Client: Which surface of the target does the binder cover?

Consultant: Mainly one helical stretch of a tetratricopeptide repeat protein from Providencia, where exposed hydrophobic side chains lie among polar and charged ones. Every structure and outcome here is a computed prediction, not a measurement.

Client: These are the starting sequences.

Target: MEENDANEALNWALKSAEQGCAKSQFVTGLLYYDINGPEPNWFKAFEWIEKSANNGLPHAQAMLGFMYQHGQAVAQNKIKAKQLYEAAIEQQNEDGYNYLGKMYESGDGIPIDKQKAQLLFAQEKIARVLTIINNNNYPCQQNEISH

Minibinder: MAKKKSKKSKSSSGGFIEFLEDLFEELLSLPPEEYKPLVKEFIKFVKKDKKKKKKKGGDTSDYDKALKLFKKFLKKN

The two are predicted to dock like this:
């Protein structure tokens, strides 16, 4: 990503994110998360991703869970990570299924359950049908920042 | 366009149906007590999302195709 394009993307995302758009809050968080971004800052990334997750965006819920699972900008908490993946799963989010499946597959913070992991990976594939047929991945006020 | 992936994966009814058939084969690798509740719950989500899409004036034809195929899957299996 070109540096000027990254700065423009951050400025646009910030304007919409401050108005409460969950998708823009998530994009803003990702821009701060990227070590090669215009202004890398994992604390700002966490704050914006958390706001987006609280506004119900399932991609943000899964990403927030990932940050808790690995202790990124926040003390590691695998119980909280599991809860956040489950919240994303309630909205059929592919990443929620994938990350929770991996936790069960490896026993990361929870007992190993390979049968449950296999089920979660199958659910990940089912959830992809919704993405394809909906053709709409952004539940904001019709204002959205392109990825 | 040499690759079929980008055109067949976009709301095309032919490519979408092939995607669903491949998915159904993968579901059958699970025990019925696991895949049946999943498919039933998913049908509920699709119906709910279809109502939202229709309220906004969107095209719901892919929703109807998916519902028909998932219901057929449950009857057959």
């Amino acid at each position: 990503m070109e540096e000027n394009d990254a700065n423009e993307a951050l400025n646009w995302a910030l304007k919409s994110a401050e108005q409460g758009c969950a998708k823009s809050q998530f994009v803003t968080g990702l821009l701060y998360y990227d070590i090669n971004g215009p202004e890398p800052n994992w604390f700002k990334a966490f704050e914006w991703i958390e706001k987006s997750a609280n506004n119900g965006l399932p991609h943000a819920q899964a990403m927030l869970g990932f940050m808790y699972q690995h202790g990124q900008a926040v003390a590691q908490n695998k119980i909280k990570a599991k809860q956040l993946y489950e919240a994303a799963i309630e909205q059929q989010n592919e990443d929620g299924y994938n990350y929770l499946g991996k936790m069960y597959e490896s026993g990361d913070g929870i007992p190993i359950d390979k049968q449950k992991a296999q089920l979660l990976f199958a659910q990940e594939k089912i959830a992809r049908v919704l993405t394809i047929i909906n053709n709409n991945n952004y539940p904001c006020q019709q204002n959205e920042i392109s990825h | 366009m040499a690759k079929k992936k980008s055109k067949k994966s976009k709301s095309s009814s032919g490519g979408f149906i092939e995607f669903l058939e491949d998915l159904f084969e993968e579901l059958l690798s699970l025990p019925p007590e696991e895949y049946k509740p999943l498919v039933k719950e998913f049908i509920k989500f699709v119906k709910k999302d279809k109502k939202k899409k229709k309220k906004k004036g969107g095209d719901t034809s892919d929703y109807d195709k998916a519902l028909k195929l998932f219901k057929k899957f449950l009857k057959k299996n």

How do they meet?

Consultant: Three binder helices gather around the target's Ile126, Val129, Ile132 and Ile133, with polar contacts to its Gln115, Lys125 and Asn134. Each variant is compared with the template, meaning the best design so far.

Client: What does glutamate in place of the binder's Ala66 do?

Consultant: It underperforms in silico. Ala66, on helix 3, just grazes the target's Ile133, and with glutamate no reliable pose emerges. A charge probably sits poorly beside that hydrophobic side chain.

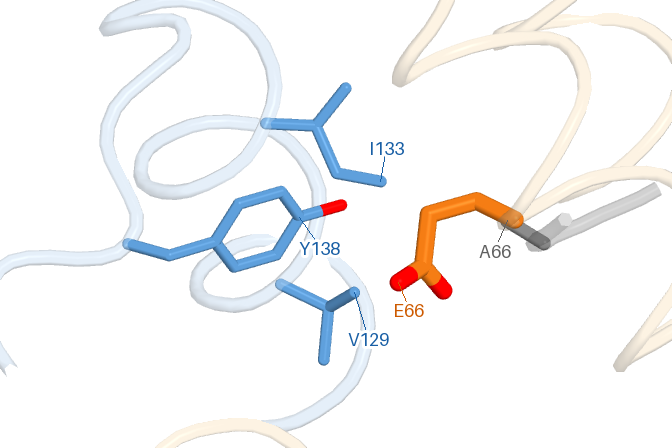
Glutamate in place of Ala66 near the target's Val129, Ile133 and Tyr138, with the old side chain gray, the new one orange and target residues blue. Only one of the repeated predictions is pictured each time, with dashes for its possible hydrogen bonds; some don't hold up in repeat predictions, and the text doesn't count them.

Client: And phenylalanine in place of Leu20, with tyrosine in place of Phe70?

Consultant: The pair underperforms by a wide margin. Both original residues rest on the target's Val129, from helices 1 and 3, and the variant's placement is uncertain. Two larger side chains may crowd that spot, though neither can be blamed individually.

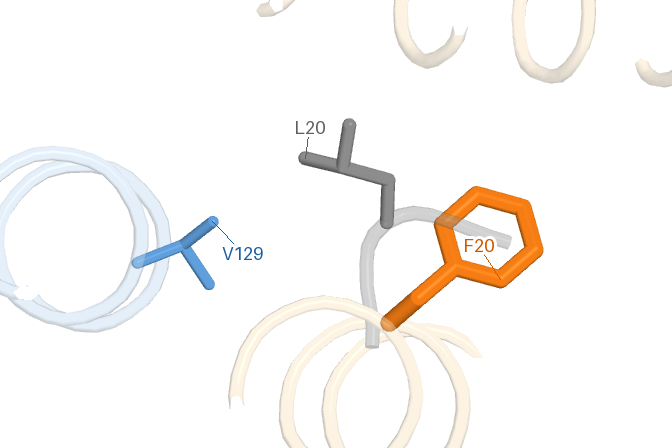
Phenylalanine in place of Leu20, with the target's Val129.

Client: What about proline in place of Glu34, on helix 2?

Consultant: That underperforms badly in silico. Glu34 hydrogen-bonds to the target's Gln115, while the variant has no dependable pose. Proline cannot make that bond and also constrains the backbone, so either effect could matter.

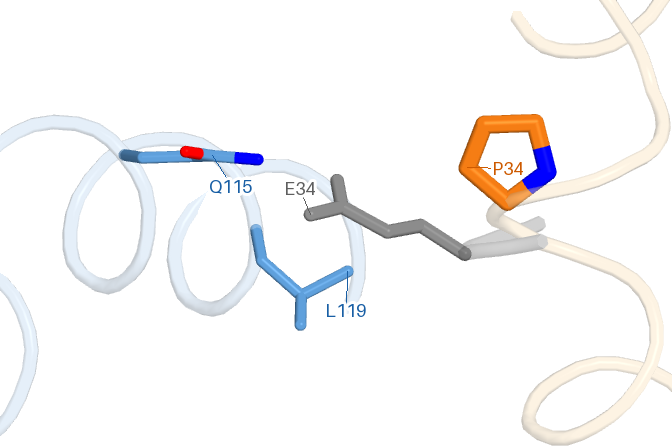
Proline in place of Glu34, laid onto the earlier design's pose, with the target's Gln115 and Leu119.

Client: Isoleucine in place of Leu23, on helix 1?

Consultant: It comes out about level with the template. Both side chains lie against the target's Lys125 and Ile126, so different branching at the same size seems tolerated here. The template keeps leucine.

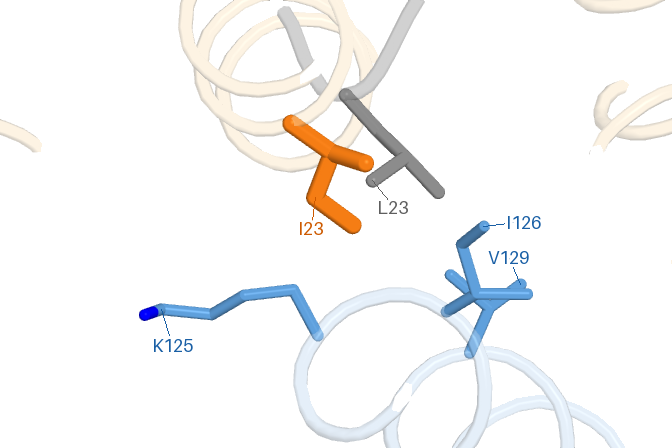
Isoleucine in place of Leu23, with the target's Lys125, Ile126 and Val129.

Client: How does lysine in place of Leu20 fare?

Consultant: It underperforms in the predictions. Leucine covers the target's Val129, whereas the lysine variant cannot be placed reliably. A charged tip is likely a poor partner for valine.

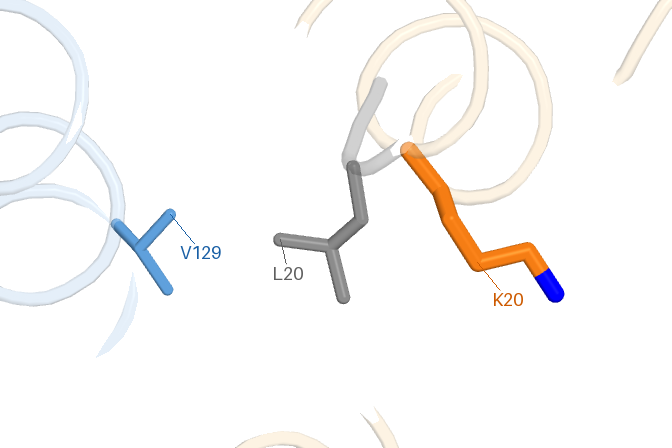
Lysine in place of Leu20, with the target's Val129.

Client: And isoleucine in place of Leu27, also on helix 1?

Consultant: This variant underperforms heavily. Leu27 sits against the target's Ile126, and the mutation leaves the pose unresolved. Isoleucine is just as hydrophobic but branches nearer the backbone, so shape or helix preference may be responsible.

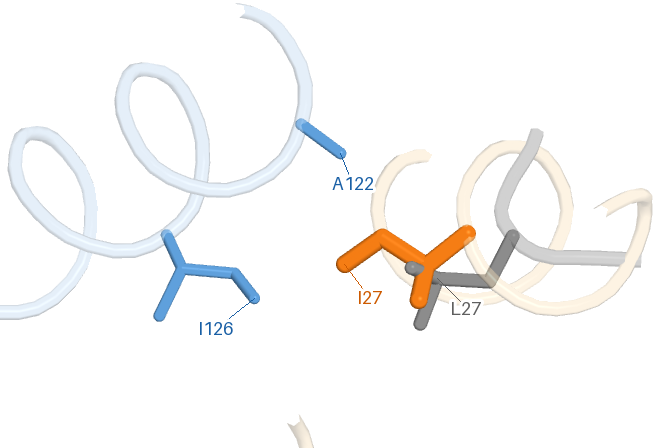
Isoleucine in place of Leu27, with the target's Ala122 and Ile126.

Client: What of phenylalanine in place of Leu23, plus glutamate in place of Asp49?

Consultant: Together they underperform severely in silico. In the template, Leu23 meets the target's Lys125 and Ile126, and Asp49 on helix 2 hydrogen-bonds to its Asn134. The variant gives no trustworthy pose, so the ring's bulk, the longer acid or both could be at fault.

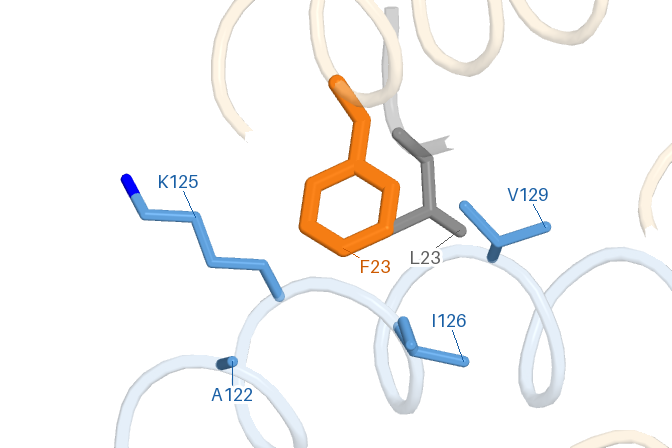
Phenylalanine in place of Leu23, with the target's Ala122, Lys125, Ile126 and Val129.

Client: Lysine in place of Leu27?

Consultant: It underperforms by a long way. No reliable pose replaces the one with leucine against the target's Ile126. Taken with the isoleucine result, this suggests the position needs leucine's shape as well as its hydrophobicity.

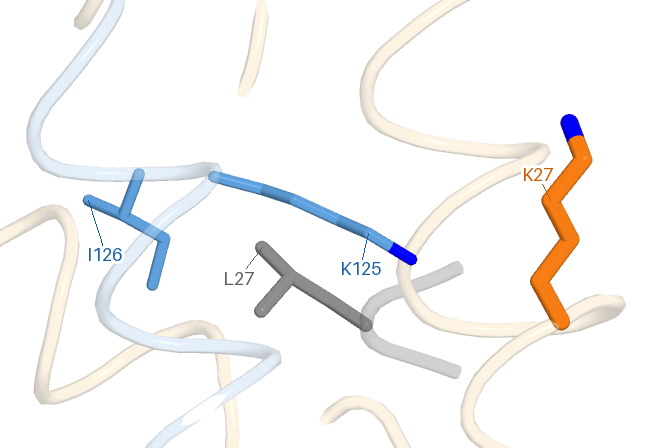
Lysine in place of Leu27, laid onto the earlier design's pose, with the target's Lys125 and Ile126.

Client: What happens with arginine in place of Glu26, on helix 1?

Consultant: The variant underperforms. Glu26 leans on the target's Lys125 and forms a salt bridge with it, while arginine leaves the docking uncertain. Bringing two positive charges together is a plausible cause.

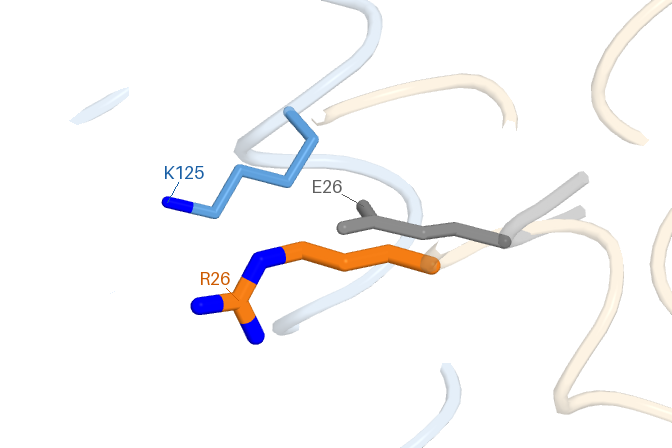
Arginine in place of Glu26, with the target's Lys125.

Client: And serine in place of Lys10, with tyrosine in place of Glu26?

Consultant: This pair outperforms in silico and becomes the template. Tyr26 gives up the salt bridge but lies against the target's Phe121, Ala122 and Lys125, and hydrogen-bonds to Gln118, including its backbone. Binder position 10, in a loop, has no lasting target contact either way. The ring's broader coverage is the likelier explanation, although neither mutation is assessed alone.

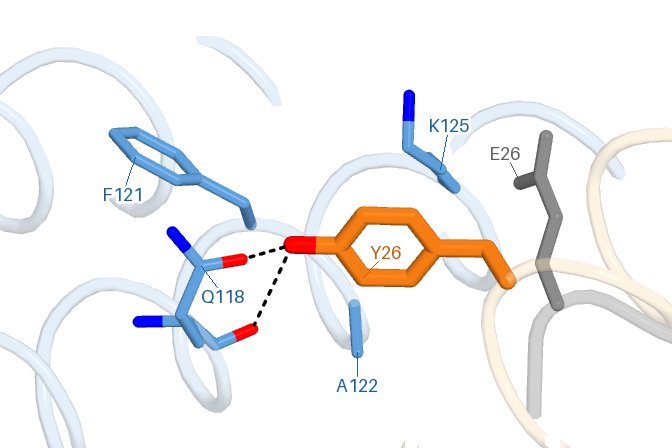
Tyrosine in place of Glu26, with the target's Gln118, Phe121, Ala122 and Lys125.

Client: Tyrosine in place of Phe19, on helix 1?

Consultant: It outperforms by a large margin and is carried forward. The ring still covers the target's Arg128, Val129 and Ile132, and the new hydroxyl allows a hydrogen bond to the backbone of Lys125. The binder's Phe45 also reaches the target's Gln91, and its Phe70 reaches Ile126. Adding a polar anchor while keeping the packing probably explains the gain.

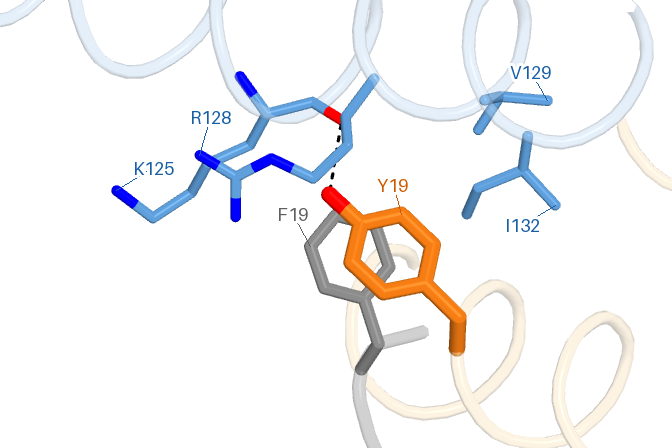
Tyrosine in place of Phe19, with the target's Lys125, Arg128, Val129 and Ile132.

Client: How about tyrosine in place of Leu38, on helix 2?

Consultant: In silico it roughly ties, so leucine stays. Tyrosine keeps leucine's contacts with the target's Gln123 and Ile126, and adds packing and hydrogen bonds with Gln92 and Tyr97. The binder's Phe42 also picks up the target's Ala127. The contacts don't explain why these additions bring no gain.

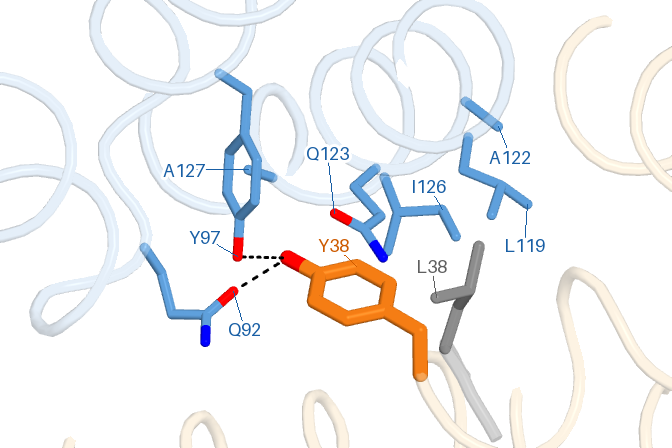
Tyrosine in place of Leu38, with target residues including Gln92, Tyr97, Gln123 and Ile126.

Client: Glutamate in place of Tyr19, with glutamine in place of Lys52?

Consultant: That combination underperforms sharply. Glu19 forms a salt bridge with the target's Arg128 and still touches Ile132, but loses Val129 and the backbone bond to Lys125. The pose shifts: the binder's Leu27 and Leu38 leave the target's Ile126, and its Phe42 trades Val129 for Gln123. Binder position 52, on helix 2, has no stable target contact in either form, so losing the ring is the likelier, though unproven, cause.

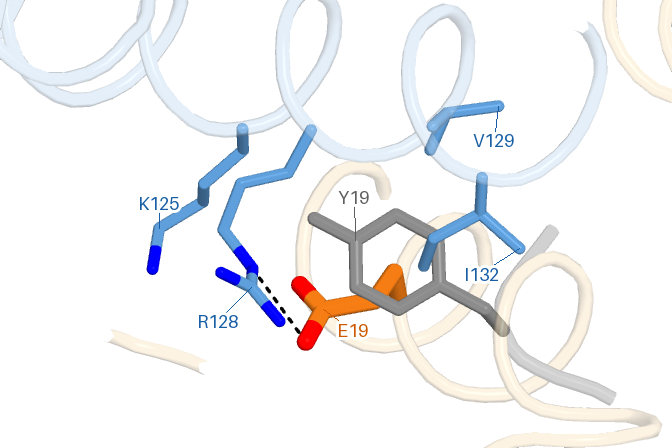
Glutamate in place of Tyr19, with the target's Lys125, Arg128, Val129 and Ile132.

Client: And phenylalanine in place of Leu23, with glutamine in place of Phe45?

Consultant: The variant greatly underperforms in silico. Phe23 retains leucine's partners, the target's Lys125 and Ile126, but Gln45 on helix 2 keeps only Leu130, dropping Gln91 and Gln92. The binder shifts, losing contacts that include Tyr19's backbone bond and Leu27's hold on Ile126. Both variants with Phe23 fare poorly, which casts suspicion on its bulk, but each carries a second mutation.

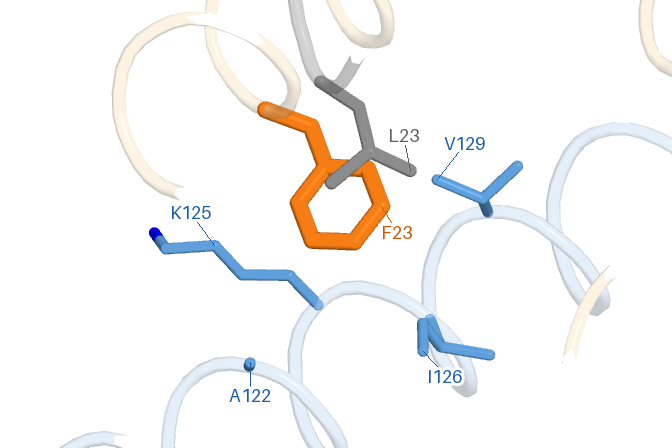
Phenylalanine in place of Leu23, with the target's Ala122, Lys125, Ile126 and Val129.

Client: Proline in place of Lys5?

Consultant: The prediction is essentially unchanged, and the template keeps lysine. This loop position makes no persistent target contact with either residue, which fits the result.

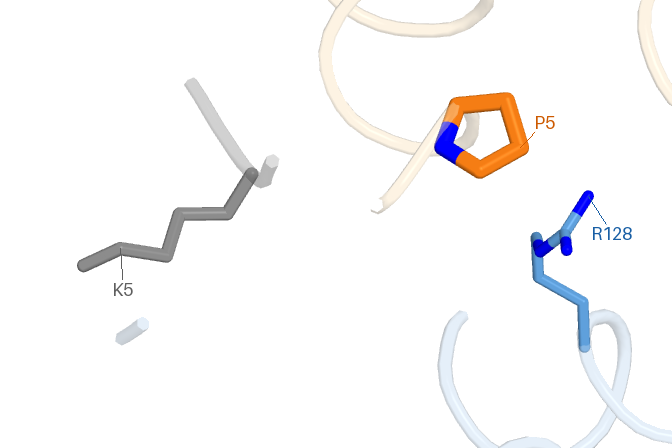
Proline in place of Lys5, with the old binder laid onto the new pose and the target's Arg128 shown.

Client: What about leucine in place of Phe16, on helix 1?

Consultant: It outperforms in silico and joins the template. Leucine keeps the target's Ile132 and Ile133 but lets go of Val129. The binder's Phe42 gains the target's Ala127 and its Ala66 settles against Ile133, while its Phe70 leaves Ile126. A smaller side chain may let the helices seat more comfortably.

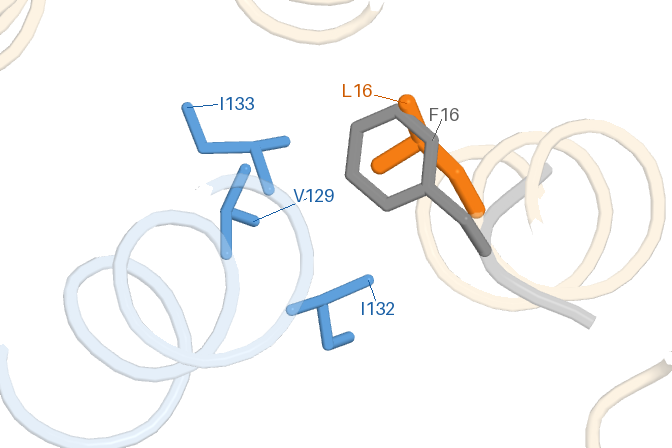
Leucine in place of Phe16, with the target's Val129, Ile132 and Ile133.

Client: Which design is best overall?

Consultant: That one, which carries Ser10, Leu16, Tyr19 and Tyr26. It far outperforms the starting design in silico, and its predicted interface is confident.

Its sequence is: MAKKKSKKSSSSSGGLIEYLEDLFEYLLSLPPEEYKPLVKEFIKFVKKDKKKKKKKGGDTSDYDKALKLFKKFLKKN

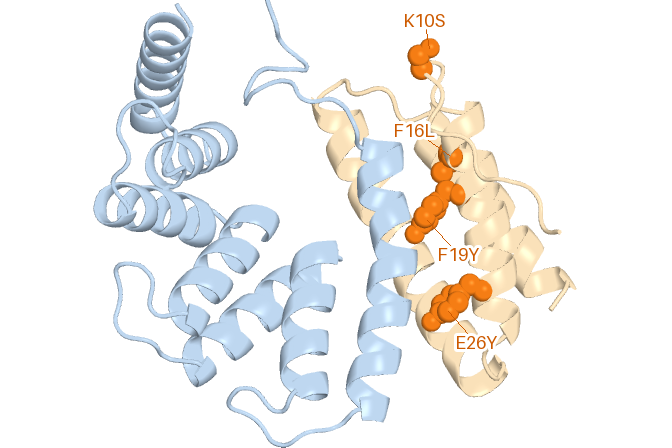
The final complex, with the target pale blue, the binder pale orange and side chains that differ from the start as orange spheres.

Client: So what does this target want from a binder?

Consultant: The predictions favor well-fitted hydrophobic cover along the target's helix from Ile126 to Ile133. The binder's Leu23, Leu27, Leu38 and Phe42 surround Ile126, its Leu20 and Phe70 cover Val129, and its Leu16 and Ala66 meet Ile133. Its Phe45 extends the interface to the target's Gln91, Gln92 and Leu130.

At the edges they favor tyrosine. At binder position 19 it combines packing with a bond to the target's Lys125 backbone. At 26 it lies on the target's Ala122 and Lys125, although its bonds to Gln118 are absent from the final model. Leucine is preferred to phenylalanine at 16, while isoleucine at 23 and tyrosine at 38 are merely tolerated.

The predictions argue against lysine at binder positions 20 and 27, glutamate at 66, arginine at 26, isoleucine at 27 and proline at 34. More tentatively, since these mutations come in pairs, they disfavor extra bulk at 20, 23 or 70 and giving up the rings at 19 or 45.